A minibinder for a cyanobacterial ParB N-terminal domain-containing protein

The site on this ParB N-terminal domain-containing protein from Cyanophyceae poses a problem of mixed chemistry. Lysines and an arginine lie near glutamates, exposed leucines offer nonpolar surface, and strands present backbone groups that can take hydrogen bonds. A binder has to cover the nonpolar parts while replacing the water it strips from the polar ones.

Target sequence: MKLQTKLIAVKRINSSTARSSFSADEIEQVANLIVNAEGIINPIILRQHSLESYEVVDGHFEYHAAVRAKEISLLKGETVQAIILEPENEEILLEQVSILRRILLHHSHLQPHLP

Starting binder, 94 residues: DRLMGEVLVAFYDQADYMAEGELTREEAGEILQRRLANWAENYGLSGEEIAFLERLIELFGERAEREVAKSPQRVLDLTLEQFSKAFLAYANAN

The predicted pose of the binder on its target:
Amino acid sequence: MKLQTKLIAVKRINSSTARSSFSADEIEQVANLIVNAEGIINPIILRQHSLESYEVVDGHFEYHAAVRAKEISLLKGETVQAIILEPENEEILLEQVSILRRILLHHSHLQPHLP
Amino acid sequence: DRLMGEVLVAFYDQADYMAEGELTREEAGEILQRRLANWAENYGLSGEEIAFLERLIELFGERAEREVAKSPQRVLDLTLEQFSKAFLAYANAN
């Protein structure tokens, strides 16, 4: 299996989350970064339902930021970088996501403010 | 063919945006060229296959720009016609 980042049309992606469950300020900030870079650093993890439809599995915040990026600039935000889960890679990729999320949470607890 | 399905969906989406006045021909072409670069890498396209898709993107742009975009379906039908003609021309030349 070879891991590949695909460009997926934002309009073809659906999420089980509402944009309102995320900070509007953070959405706007990241959306502007997406427009300026013409993409995102961390690909969204998707499951494909058809040639025309994808569902977010991981990266719901990034998805909503991508939706906002498309609203800001259709030219630069029409697509977003994603990784598509396939039967042969799904278990391994989801395990990787779980471990990386745990590592990021641990680091946020290790940097308290000091005088 | 997964690639051809992805190409047709992308053409439909750009045609739809153009019909609604949200993209110019040049902007749609830029989006499709970015998609082509990604397809070339993901599917391991040869230079000949890349040139074929570049020709399809050009034909799409010429046709969509000339047509009064009365409906997205009409633009899609014209794109499929252009796709079929270009594919037959490529096959006959090779």

All structures and outcomes here are in silico predictions, and none has been measured. Each step applies one or more substitutions to the parent, the best design up to that point, and is judged against it. Residues of the target are labelled as such, and all others belong to the binder.

Step 1. N38E, in helix 2, comes out far behind in the prediction. The parent's N38 hydrogen bonds to the backbone of target T5 and L7 and rests against target K6 and L7. Glutamate keeps the packing but loses both hydrogen bonds, and a new contact between Y17 and target K11 does not compensate. An amide can both donate and accept hydrogen bonds, whereas a carboxylate only accepts, so the longer, charged side chain is probably a poor match for this backbone.

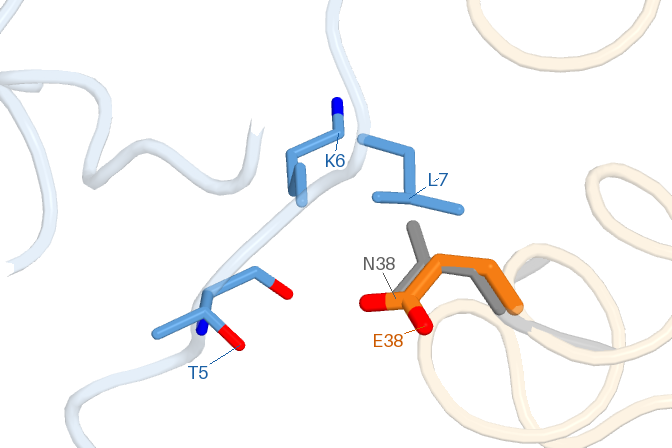
N38E beside target T5, K6 and L7, with the old side chain in gray, the new one in orange and target residues in blue. Each close-up shows one of several predicted models, with close polar atoms joined by dashes; a bond that most other predictions lack is treated as absent in the text.

Step 2. L23R, in the loop between the first two helices, is predicted to destabilize the complex greatly. Leucine lies against target L74, and arginine gives up that contact for a salt bridge with target E78. Elsewhere, D13 no longer packs against target K11 or sits near target E78, and Y17 loses its hydrogen bond to target K70. The new ion pair seems a poor exchange for a nonpolar contact and the arrangement of helix 1 around it.

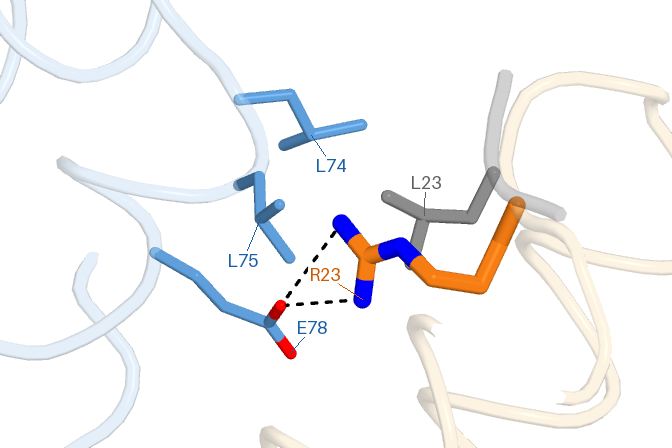
L23R with target L74, L75 and E78.

Step 3. With E27F, in helix 2, the design comes out behind in the prediction. Both side chains rest on target L75, and the variant even adds contacts, from R34 to target L7 and through a hydrogen bond from Y43 to target K6. An aromatic ring might seem the natural partner for a leucine, and the contacts do not explain the decline. E27 stays.

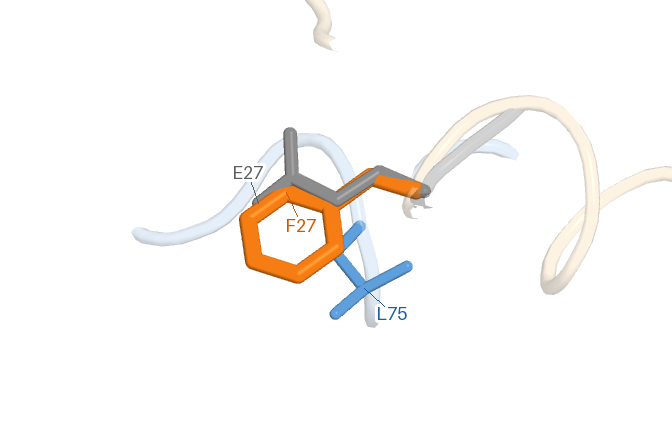
E27F next to target L75.

Step 4. R2N, in the loop at the binder's N terminus, leaves the prediction about level. Arginine forms a salt bridge with target E86 but also sits near the like charge of target K6. Asparagine has neither interaction and touches target L51 instead, while Y17 gains contact with target K11. Removing an attraction and a repulsion together may roughly cancel out. The parent is still the starting design.

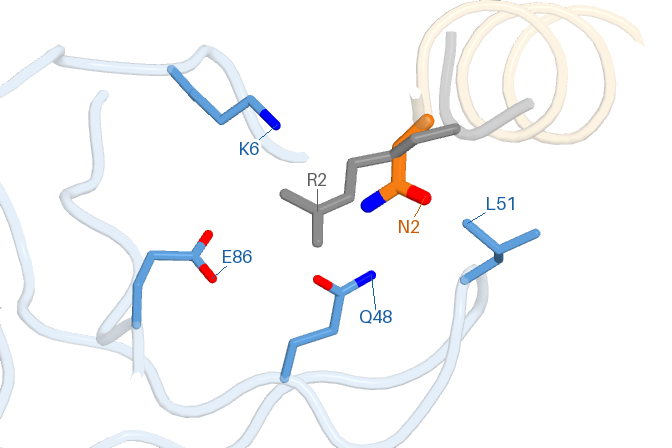
R2N among target K6, Q48, L51 and E86.

Step 5. E6P/D16N, both in helix 1, is predicted to stabilize the complex. P6 trades a salt bridge with target K6 for packing against target L51, and N16 gives up a salt bridge with target K11 without finding a steady partner. N42 gains a hydrogen bond to the backbone of target T5, L80 in helix 5 meets target E52, and R2 moves away from target K6 and E86. Exposed salt bridges are often worth little in water, and proline is tolerated near the start of a helix, so a closer nonpolar fit may be the reason. Neither substitution is tested alone, so the credit belongs to the pair, which is carried forward in the new parent.

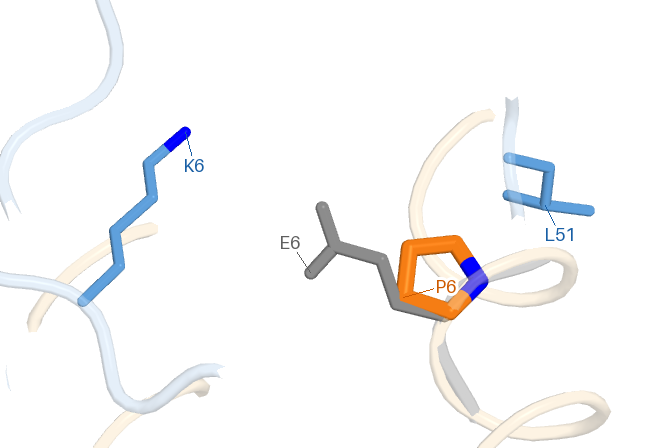
E6P with target K6 and L51.

Step 6. Y12V, in helix 1, makes no appreciable difference to the predicted binding. Tyrosine only grazes target R12, and valine does the same. The ring apparently contributes little at this edge of the interface, and the parent is kept.

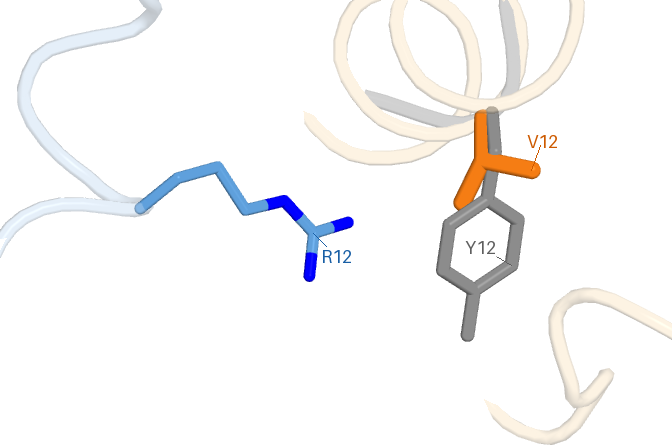
Y12V near target R12.

Step 7. Y17F/N38E, spanning helices 1 and 2, falls far behind the parent in the prediction. F17 still covers target L74 and E78, but loses both the hydrogen bond and the packing that tyrosine makes with target K70. E38 again forfeits the hydrogen bonds to the backbone of target T5 and L7. The packing of D13 on target K11 and of L80 on target E52 also disappears. N38E alone carries a large penalty in step 1, so this result cannot tell us what the tyrosine hydroxyl is worth.

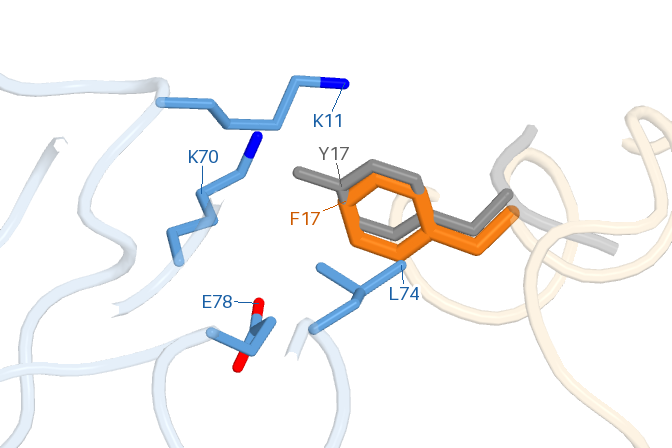
Y17F among target K11, K70, L74 and E78.

Step 8. For V9A, in helix 1, the prediction is a strongly destabilized complex. Valine packs against target L51, whereas alanine contacts target E52. P6 also loses target L51, and L80 loses target E52. Removing just two methyl groups thus costs several contacts, which suggests that the branched side chain seats this end of the helix on the target's loop.

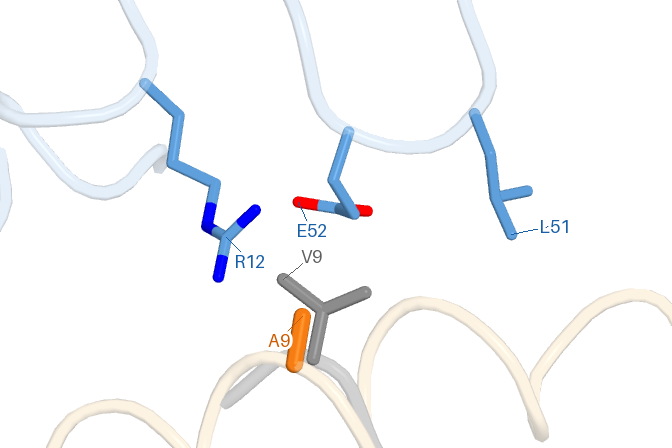
V9A with target R12, L51 and E52.

Step 9. R34E/N42P, both in helix 2, puts the design far behind in the prediction. E34 touches target L7 but lacks the arginine's hydrogen bond to the backbone of target L75. P42 stays against target Q4 but loses the hydrogen bonds to that residue and to the backbone of target T5. N38 also lets go of target T5, and Q14 of target E78. Glutamate cannot donate to a backbone carbonyl, and proline has no backbone NH and may distort the helix. Either could be responsible, and this step does not separate them.

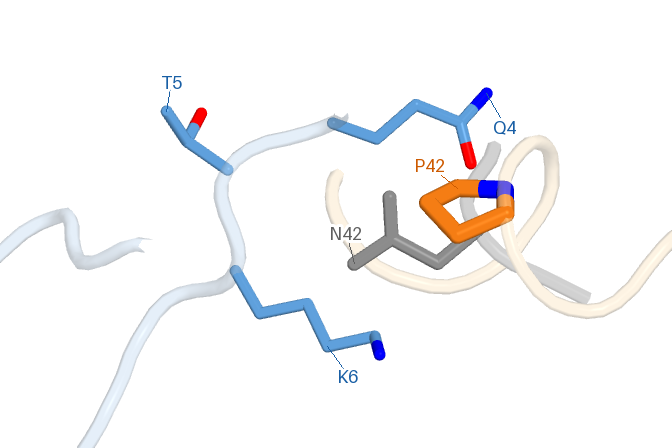
N42P beside target Q4, T5 and K6.

Step 10. G5D/L23A, in helix 1 and the loop after it, is predicted to destabilize the complex severely. D5 presses on target L51, which glycine hardly reaches, and P6 loses its contact there. A23 retains only a glancing contact with target L74. Y17 switches its hydrogen bond from target K70 to target E78, and Q14 loses its own bond to that glutamate. A charge against one leucine and lost cover on another are both plausible costs. The second agrees with step 2, although the blame cannot be divided here.

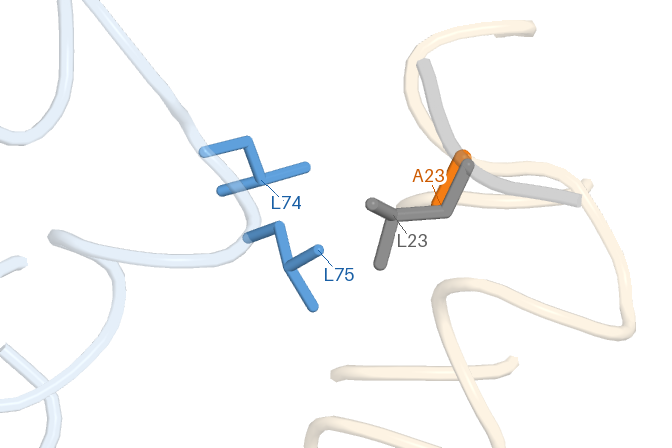
L23A with target L74 and L75.

Step 11. R34S, in helix 2, comes out behind in the prediction. Serine is too short to keep the hydrogen bond to the backbone of target L75 and only brushes target L7. With no other contacts changing, this isolates position 34 and suggests that a long hydrogen-bond donor is useful there. The penalty is smaller than in step 9, where the position turns acidic and N42 is also replaced.

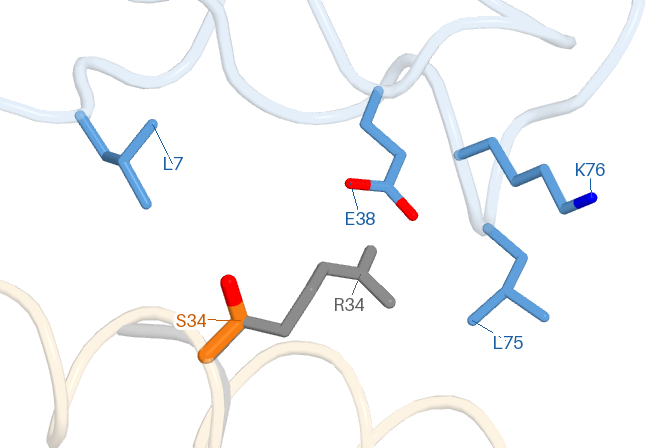
R34S among target L7, E38, L75 and K76.

Step 12. A large predicted destabilization follows Y17S, in helix 1. Tyrosine spreads across target K70, L74 and E78 and hydrogen bonds to the lysine, while serine makes only faint contact with the leucine. Farther away, P6 loses target L51 and L80 loses target E52. Serine has a hydroxyl too, but neither the reach nor the flat surface of the ring, which probably helps hold the whole helix in position.

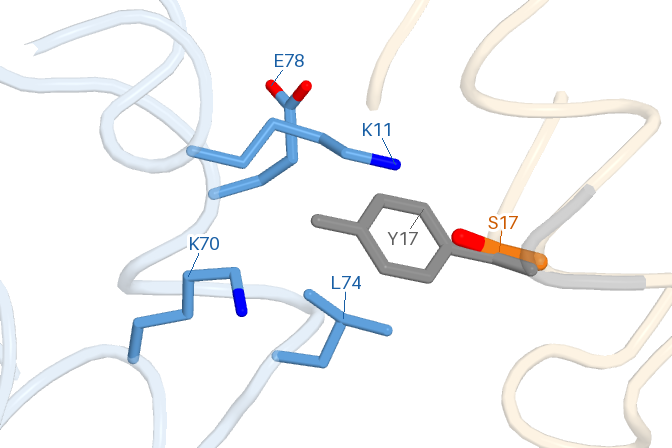
Y17S with target K11, K70, L74 and E78.

Step 13. D13E, in helix 1, comes out far behind in the prediction. Aspartate packs against target K11 and forms salt bridges with both target K11 and R12, despite the like charge of target E78 nearby. Glutamate keeps only the bridge to the arginine and remains close to target E78. Q14 loses its hydrogen bond to target E78, Y17 its packing on target K70, and L80 its contact with target E52. The charge is unchanged, so the extra methylene probably misplaces the carboxylate and disturbs its neighbours.

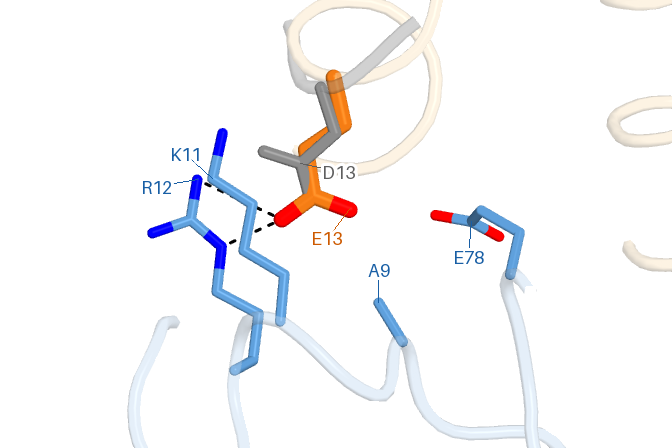
D13E beside target A9, K11, R12 and E78.

Step 14. D13R, at the same position, is also predicted to destabilize the complex greatly. The variant has no reliably predicted binding arrangement, so its contacts cannot be interpreted. A long cation in place of the aspartate would face target K11 and R12, making repulsion and crowding likely causes. Together with step 13, this suggests that both charge and length matter here.

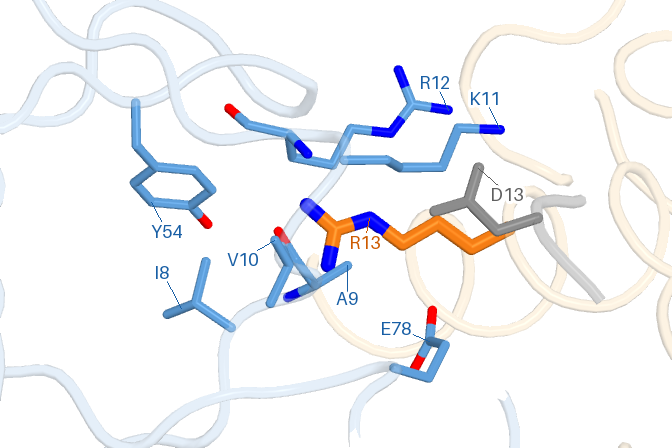
D13R laid onto the parent's pose, with target residues including K11, R12 and E78.

Step 15. R35Y, in helix 2, comes out ahead in the prediction. Arginine lies against target L7 and T79 and hydrogen bonds to the backbone of that leucine. Tyrosine loses this bond but keeps both packing contacts, extends over target E78, and hydrogen bonds to target E78 and the backbone of target A9. R34 also gains a hydrogen bond to target T79. A rigid ring with a polar tip appears well suited to a patch that combines nonpolar surface with hydrogen-bond partners. This variant becomes the parent.

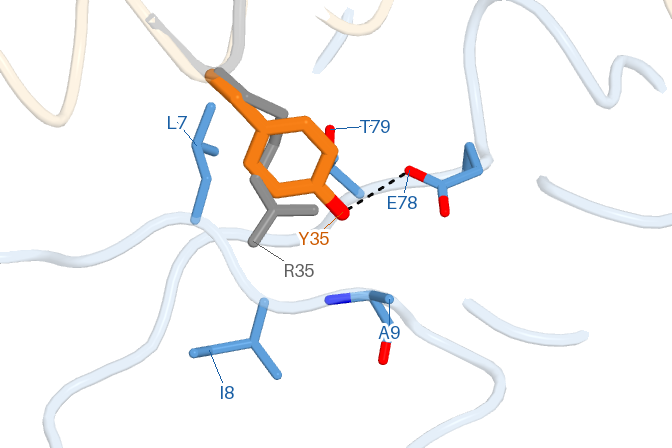
R35Y among target L7, I8, A9, E78 and T79.

Step 16. E54Q/K85E, in helices 3 and 5, is predicted to leave the stability of the complex essentially unchanged. Neither position has a lasting contact with the target before or after substitution, which fits the lack of effect. The pair is not carried forward.

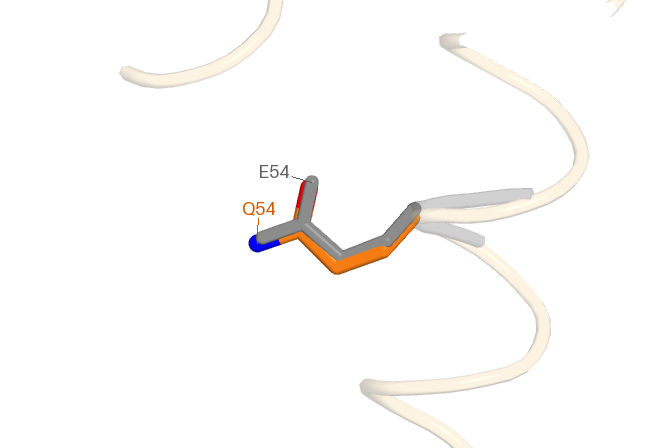
E54Q, with no target residue close enough to be drawn.

The best design is the one from step 15, carrying E6P/D16N/R35Y. It comes out far ahead of the starting binder in the prediction, and its interface is modelled with confidence.

Final sequence: DRLMGPVLVAFYDQANYMAEGELTREEAGEILQRYLANWAENYGLSGEEIAFLERLIELFGERAEREVAKSPQRVLDLTLEQFSKAFLAYANAN

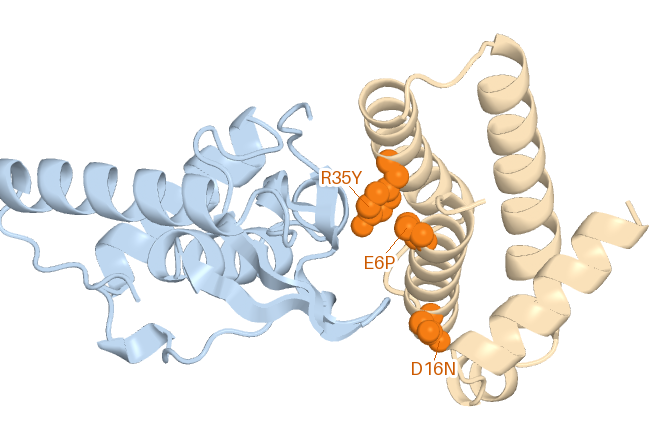
The whole final complex, with the target in pale blue, the binder in pale orange and side chains that differ from the start as orange spheres.

For helix 1 and the following loop, the predictions favor nonpolar cover on the target's leucines and one precisely placed charge. V9 supplies a branched side chain against target L51, joined by P6, whose benefit is seen only together with D16N. Position 13 needs a short acid between target K11 and R12. Position 17 needs a large ring across target K70, L74 and E78, with L23 adding cover on target L74.

Along helix 2, the predictions favor side chains that hydrogen bond to the target's backbone: a long donor at 34 for target L75, tyrosine at 35 for target A9 and the nearby E78 side chain, and asparagine at 38 for target T5 and L7. N42 extends this pattern, though it is never tested alone. Positions 2, 12, 54 and 85 look tolerant of the substitutions tried. The predictions argue against shrinking V9, Y17 or R34, lengthening or reversing the charge of D13, and placing arginine at 23, phenylalanine at 27 or glutamate at 38.